Client: The target is human Protein yippee-like 1: MVKMTKSKTFQAYLPNCHRTYSCIHCRAHLANHDELISKSFQGSQGRAYLFNSVVNVGCGPAEERVLLTGLHAVADIYCENCKTTLGWKYEHAFESSQKYKEGKFIIELAHMIKDNGWE

The starting minibinder is: SEEKLIKIYLLKDELINLFANFPQDFVRMVRESGGNPSESKLESFFEFYSEEFEEIIERLIRVLAEQ

This is the structural model for those sequences.
């Protein structure tokens, strides 16, 4: 009998293709490219990426901070594996135009590398 | 619509961040060049920012054209 179904256009021939960002120090997986919202954000000392979700990340306590785009409550985040500082999580935005960031994560470019699935 | 407005808010923030990042990136580029960046290094640096700006504007135009 023909092996399962038709040709090789099905999913079984696709390897893990997720493009990933990992901690530059310990290579722990931090985020998939599919969760990237924007490459055009600013961290504390350089460019940062805004992600919808991240993994292997711990959060500190939320603190009110006046950022470039206004008052926010943010929690600093760090790599759970090696404890390096990564950026912050937006816990609350006081301006309605900023609420789209709530629950999202900033990771600074200097703390990441592209690790898997990139060509 | 609310979804369209959220996209506009994101793009507005991307513009704000682009201009906020410029001074830091510029100083870093100069330092990495020992204080003497070549003309081609300067041109590449400004081309990068020009392309980033154009990309954000193109996305804004696309958002404004959505139904």
């Amino acid at each position: 009998m023909v092996k399962m179904t038709k040709s090789k256009t099905f999913q079984a021939y696709l390897p893990n293709c997720h493009r990933t960002y990992s901690c530059i120090h310990c290579r722990a997986h931090l985020a998939n490219h599919d969760e990237l919202i924007s490459k055009s954000f600013q961290g504390s000392q350089g460019r940062a990426y805004l992600f919808n979700s991240v993994v292997n990340v711990g959060c500190g306590p939320a603190e009110e901070r006046v950022l470039l785009t206004g008052l926010h409550a943010v929690a600093d985040i760090y790599c759970e594996n090696c404890k390096t500082t990564l950026g912050w999580k937006y816990e609350h935005a006081f301006e309605s135009s900023q609420k789209y960031k709530e629950g999202k994560f900033i990771i600074e470019l200097a703390h990441m590398i592209k690790d898997n699935g990139w060509e | 619509s609310e979804e369209k407005l959220i996209k506009i808010y994101l793009l507005k923030d991307e513009l704000i961040n682009l201009f906020a990042n410029f001074p830091q990136d510029f100083v870093r580029m100069v330092r990495e060049s020992g204080g003497n960046p070549s003309e081609s290094k300067l041109e590449s640096f400004f081309e990068f920012y020009s392309e980033e700006f154009e990309e954000i504007i193109e996305r804004l135009i696309r958002v404004l054209a959505e139904q």

Consultant: The structures and binding changes discussed here are all computed predictions, not laboratory measurements.

Client: Relative to the starting binder, is the Y9N variant tighter or looser?

Consultant: Neither; predicted affinity is about the same, so the start remains the current lead. In the binder's first helix, the smaller asparagine rests against target S97 and Y100, as tyrosine does.

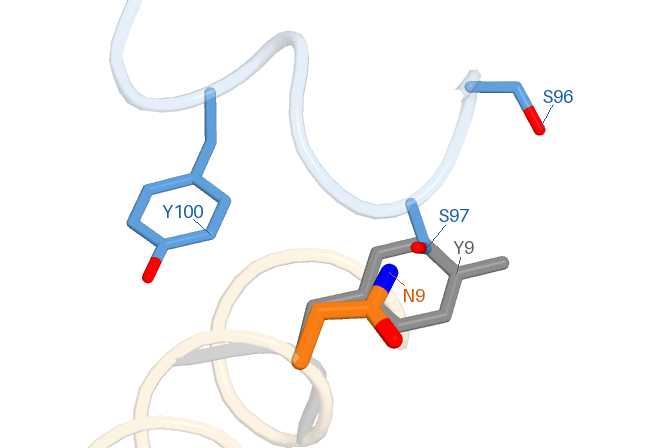
Y9N is shown with the old side chain gray, the new one orange, and target S96, S97 and Y100 blue. These views use one predicted model apiece and draw its polar contacts as dashes; the text counts only contacts that most of the models share.

Client: If we swap in L10F, does the binder hold on any differently?

Consultant: Yes, its predicted hold is far weaker. Leucine nestles against target I37, F41 and Y100, whereas phenylalanine yields no reliable binding position. The ring may be too bulky for this hydrophobic patch.

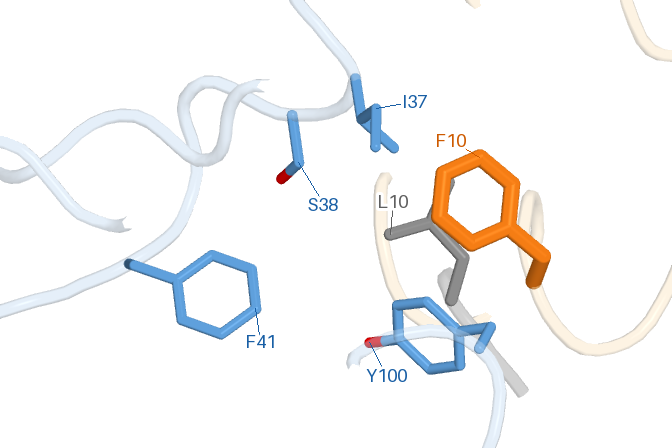
L10F is shown with target I37, S38, F41 and Y100.

Client: Is L10M/D25Q/F46L a stronger binder?

Consultant: No, it is predicted to be much weaker. Methionine keeps target Y100 but loses I37 and F41. Binder position 25 only grazes the target, and 46 makes no lasting contact. The lost packing is a plausible cause, though L10M is not tested alone.

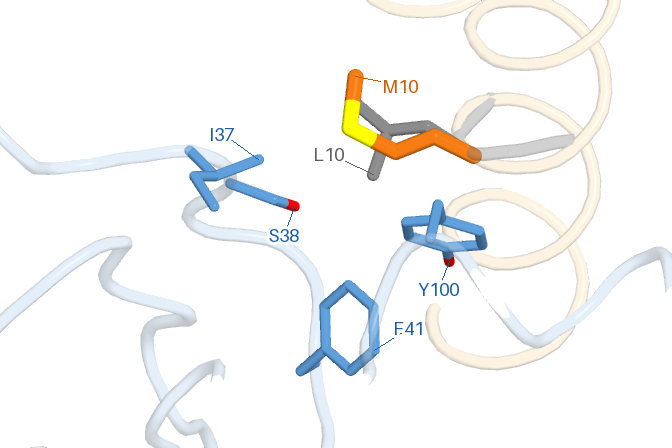
L10M is shown beside target I37, S38, F41 and Y100.

Client: Does N21H sacrifice binding strength?

Consultant: No, predicted strength is preserved, but the current lead stays. Histidine keeps the hydrogen bond to the target's F41 backbone and adds one to Q42. Binder E14 and F48 lose some packing, perhaps offsetting the gains.

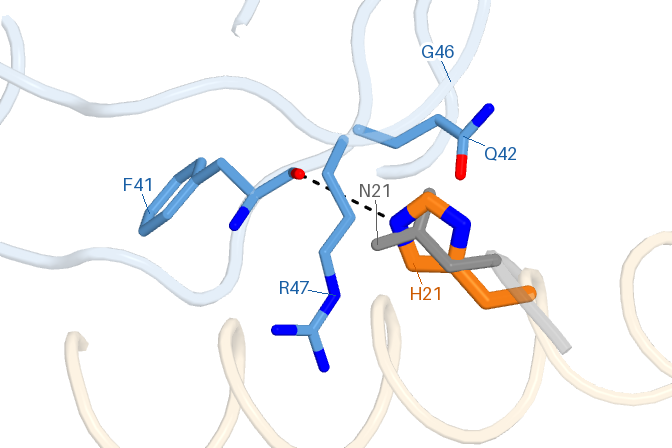
N21H is shown with target F41, Q42, G46 and R47.

Client: Is Y9L tighter or looser than the current lead?

Consultant: Far looser, by prediction. Tyrosine's contacts with target S97 and Y100 give way to an uncertain complex. Since asparagine is tolerated, this site may prefer a side chain with a polar group.

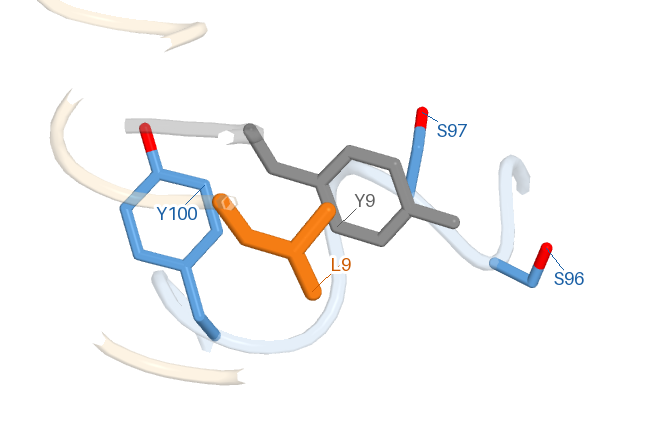
Y9L is shown with target S96, S97 and Y100.

Client: Does Y9I/N17L/N21E change the binder's hold?

Consultant: Yes, the modelled hold drops sharply, with no dependable docking. Binder N17 and N21 normally hydrogen-bond to the backbone of target Q42 and F41. Neither leucine nor charged glutamate has a side-chain donor, but Y9I could also contribute.

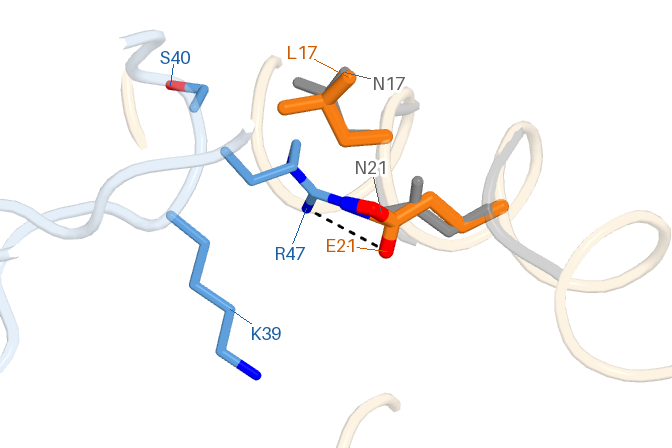
N17L and N21E appear near target K39, S40 and R47, with the old binder laid onto the new pose.

Client: Is V27R a stronger binder?

Consultant: Yes, it is predicted to be stronger and becomes the current lead. Neither side chain at this first-helix position steadily touches the target. Binder A20 gains a backbone hydrogen bond to target Q42 and packing against L68, suggesting an indirect effect.

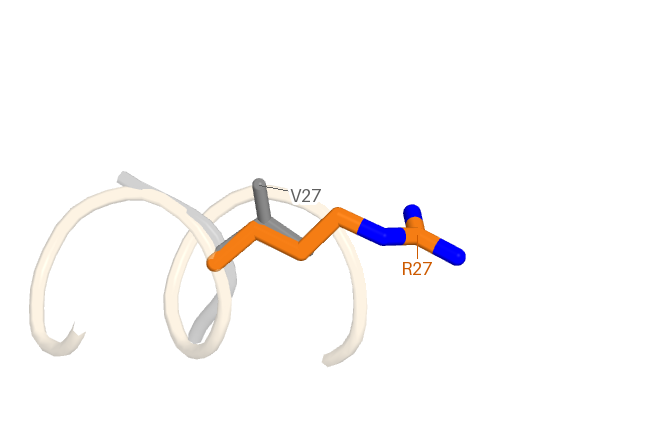
V27R is shown with no target residue close enough to draw.

Client: Does A20T sacrifice binding strength?

Consultant: Yes, predicted strength falls. Threonine still meets target L68, but the backbone bond to Q42 disappears. Despite new bonds nearby, binder N17 and N21 lose their original hydrogen bonds, and D13 loses its salt bridge to target K101. The branched side chain may nudge the helix out of place.

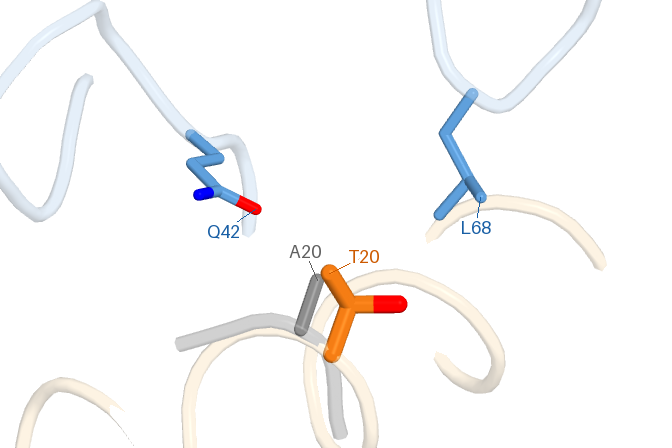
A20T is shown with target Q42 and L68.

Client: On the current lead, is Y9N tighter or looser?

Consultant: Neither; computed affinity again roughly matches, and the replacement is not kept. Contacts with target S97 and Y100 persist, while hydrogen bonds around target Q42 rearrange.

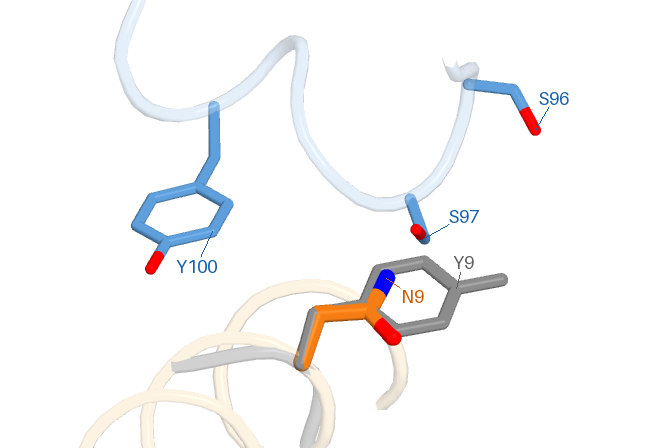
Y9N is shown beside target S96, S97 and Y100.

Client: With Y9I/E14Q/R28T, does the binder hold on differently?

Consultant: Yes, it is expected to hold far less well, and its placement becomes uncertain. In the current lead, E14 hydrogen-bonds to target S38, Y9 meets S97 and Y100, and R28 has no regular partner. Isoleucine may share leucine's problem at position 9, but the effects cannot be separated.

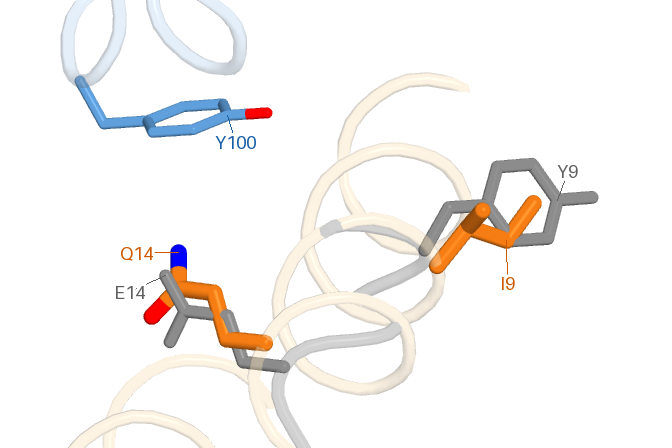
E14Q and Y9I appear with target Y100, the old binder laid onto the new pose.

Client: Is L18S a stronger binder?

Consultant: Yes, stronger in the prediction, so it joins the current lead. Leucine only brushes target R47, and serine only brushes S40. Binder E52, in the second helix, gains a hydrogen bond to target S40, possibly because the smaller residue leaves room.

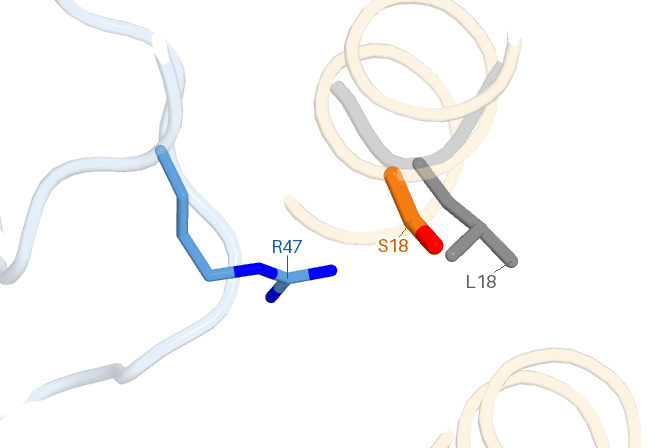
L18S is shown with target R47.

Client: Does Y9N/K12L/I61K cost binding strength?

Consultant: No, predicted strength improves slightly, and all three carry forward. N9 retains target S97 and Y100, position 12 gives up glancing contacts, and 61 stays off the interface. Binder R28 gains a hydrogen bond to the target's Q45 backbone, while D25 loses a salt bridge to target R47. No single replacement can take the credit.

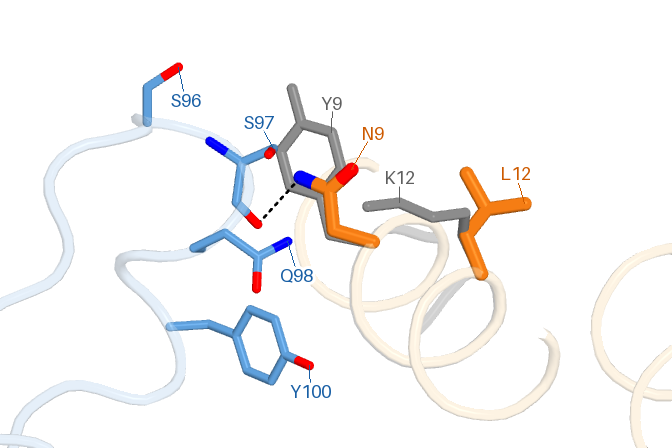
Y9N and K12L are shown with target S96, S97, Q98 and Y100.

Client: Is N17F tighter or looser than the current lead?

Consultant: It is predicted to be much looser, with no credible bound arrangement. Asparagine lies against target F41 and hydrogen-bonds to the Q42 backbone. Phenylalanine cannot supply that bond and may crowd the loop.

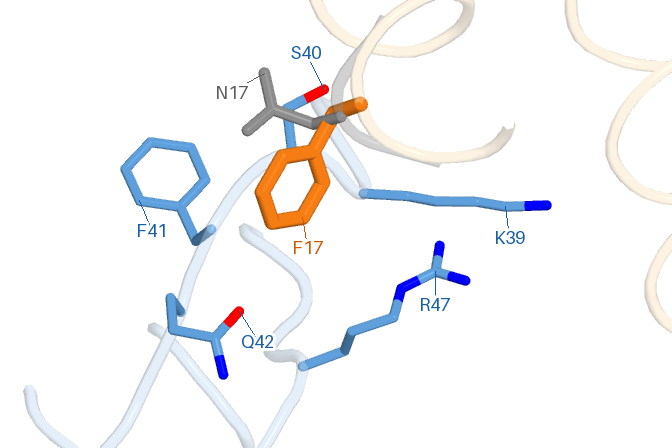
N17F appears near target S40, F41 and Q42, with the old binder laid onto the new pose.

Client: If we swap in N9S/D13M/I16F, does the hold change?

Consultant: Yes, the predicted hold weakens greatly, leaving the complex unresolved. In the current lead, D13 hydrogen-bonds to target Q98 and Y100, N9 meets S97 and Y100, and I16 touches L68. Losing aspartate's polar bonds is one plausible cause among the three changes.

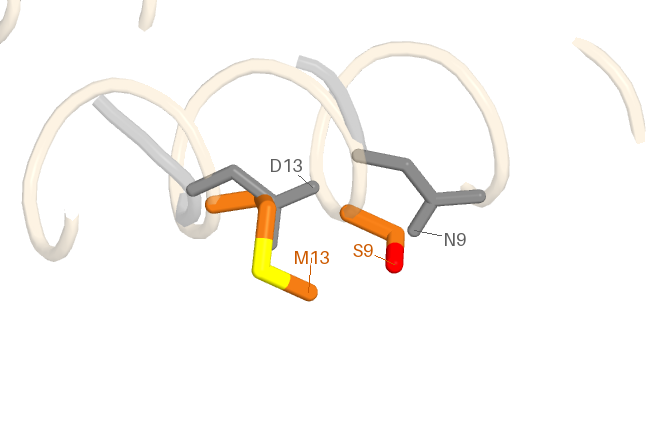
D13M and N9S appear with the old binder laid onto the new pose and no target residue close enough to draw.

Client: Is I6L a stronger binder?

Consultant: No, it is modelled as slightly weaker. Both side chains touch target Y100, but binder R28 loses its bond to the target's Q45 backbone. The local contacts do not explain the difference.

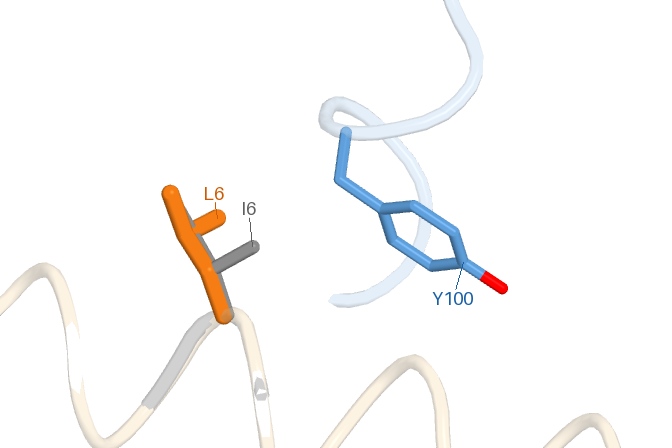
I6L is shown with target Y100.

Client: Does P23A/F26L/E47R sacrifice strength?

Consultant: No, computed strength rises slightly, making this the current lead. None of these binder positions has a steady target contact before or after. Binder D13 and I16 gain packing against target T69, and I16 leaves L68, which suggests a small shift in seating.

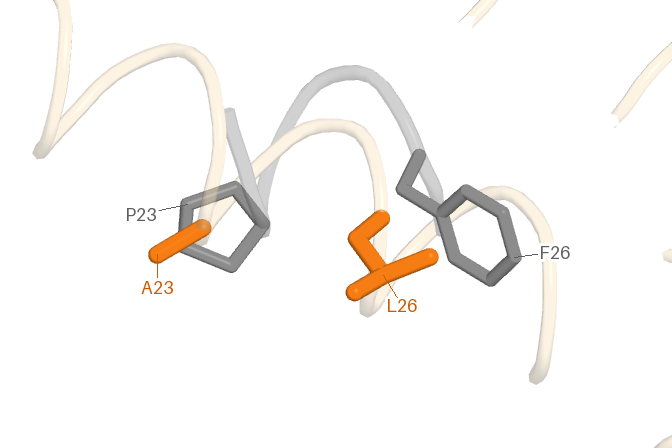
P23A and F26L are shown with no target residue close enough to draw.

Client: Is A20S tighter or looser?

Consultant: Neither; expected affinity is about level, so alanine stays. Serine also touches target L68 and hydrogen-bonds to Q42, with gains and losses elsewhere. Set beside threonine's result, this suggests the site accepts small, unbranched residues.

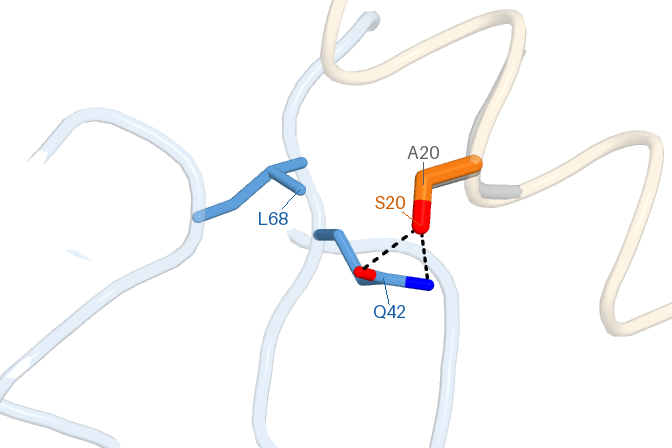
A20S is shown with target Q42 and L68.

Client: Does I16F/N17W/E52Q alter the hold?

Consultant: Yes, it is predicted to be far weaker, with no trustworthy placement. Large rings replace I16, against target T69, and N17, bonded to the Q42 backbone. E52Q removes the charge behind a salt bridge to target R47. This echoes N17F, though any of the three could contribute.

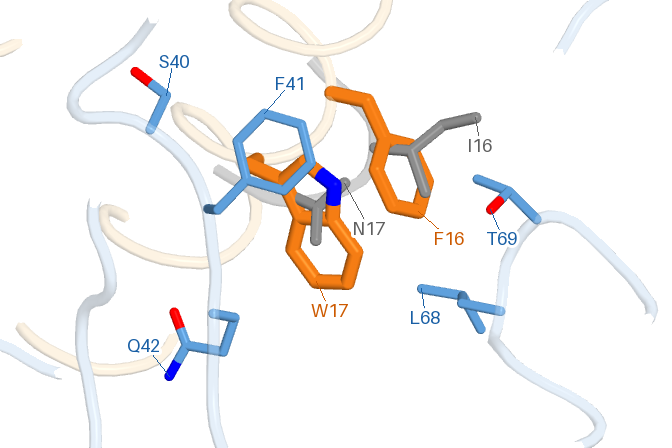
N17W and I16F are shown with target S40, F41, Q42, L68 and T69.

Client: Is N9Y/L26F/R47E a stronger binder?

Consultant: No, predicted binding is far weaker, and no reliable complex emerges. In the current lead, N9 hydrogen-bonds to the target's S97 backbone, while binder L26 and R47 have no steady target partners. All three replacements restore starting residues, so their effect seems to depend on the surrounding sequence; the contacts do not explain so large a drop.

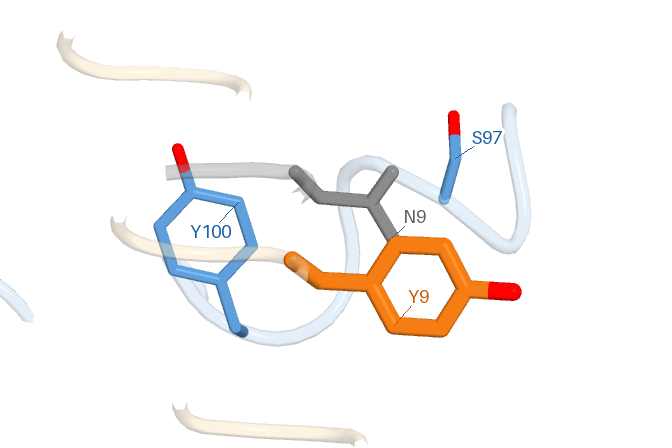
N9Y is shown with target S97 and Y100.

Client: Which design is best overall?

Consultant: The one carrying V27R, L18S, Y9N/K12L/I61K and P23A/F26L/E47R. It has a confidently modelled interface and is predicted to bind far better than the start. Its sequence is: SEEKLIKINLLLDELINSFANFAQDLRRMVRESGGNPSESKLESFFRFYSEEFEEIIERLKRVLAEQ

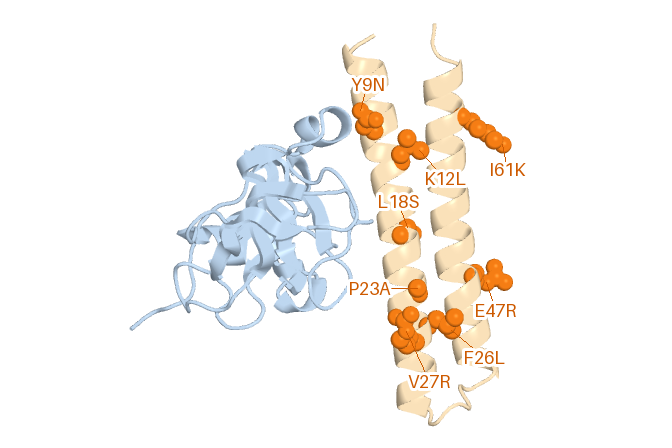
The final complex is shown with the target pale blue, the binder pale orange, and side chains that differ from the start as orange spheres.

Client: What does this target want from a binder?

Consultant: The predictions favor a first helix combining compact hydrophobic packing with polar bonds. For packing, they favor leucine at 10 against target I37, F41 and Y100, with isoleucines at 6 and 16 against Y100 and T69. For polar bonds, they retain binder D13 at target Q98, Y100 and K101, binder E14 at S38, and binder N17 and N21 along the Q42 and F41 backbone, with histidine tolerated at 21. Asparagine suits position 9, and alanine or serine suits 20. Binder R28 reaches the target's Q45 backbone, while F48 and E52 in the second helix engage target R47.

They disfavor phenylalanine at 10 or 17, leucine at 9 and threonine at 20. The predicted gains come mostly from replacements at or beyond the edge of the interface, such as L18S and V27R, with the central side chains left intact.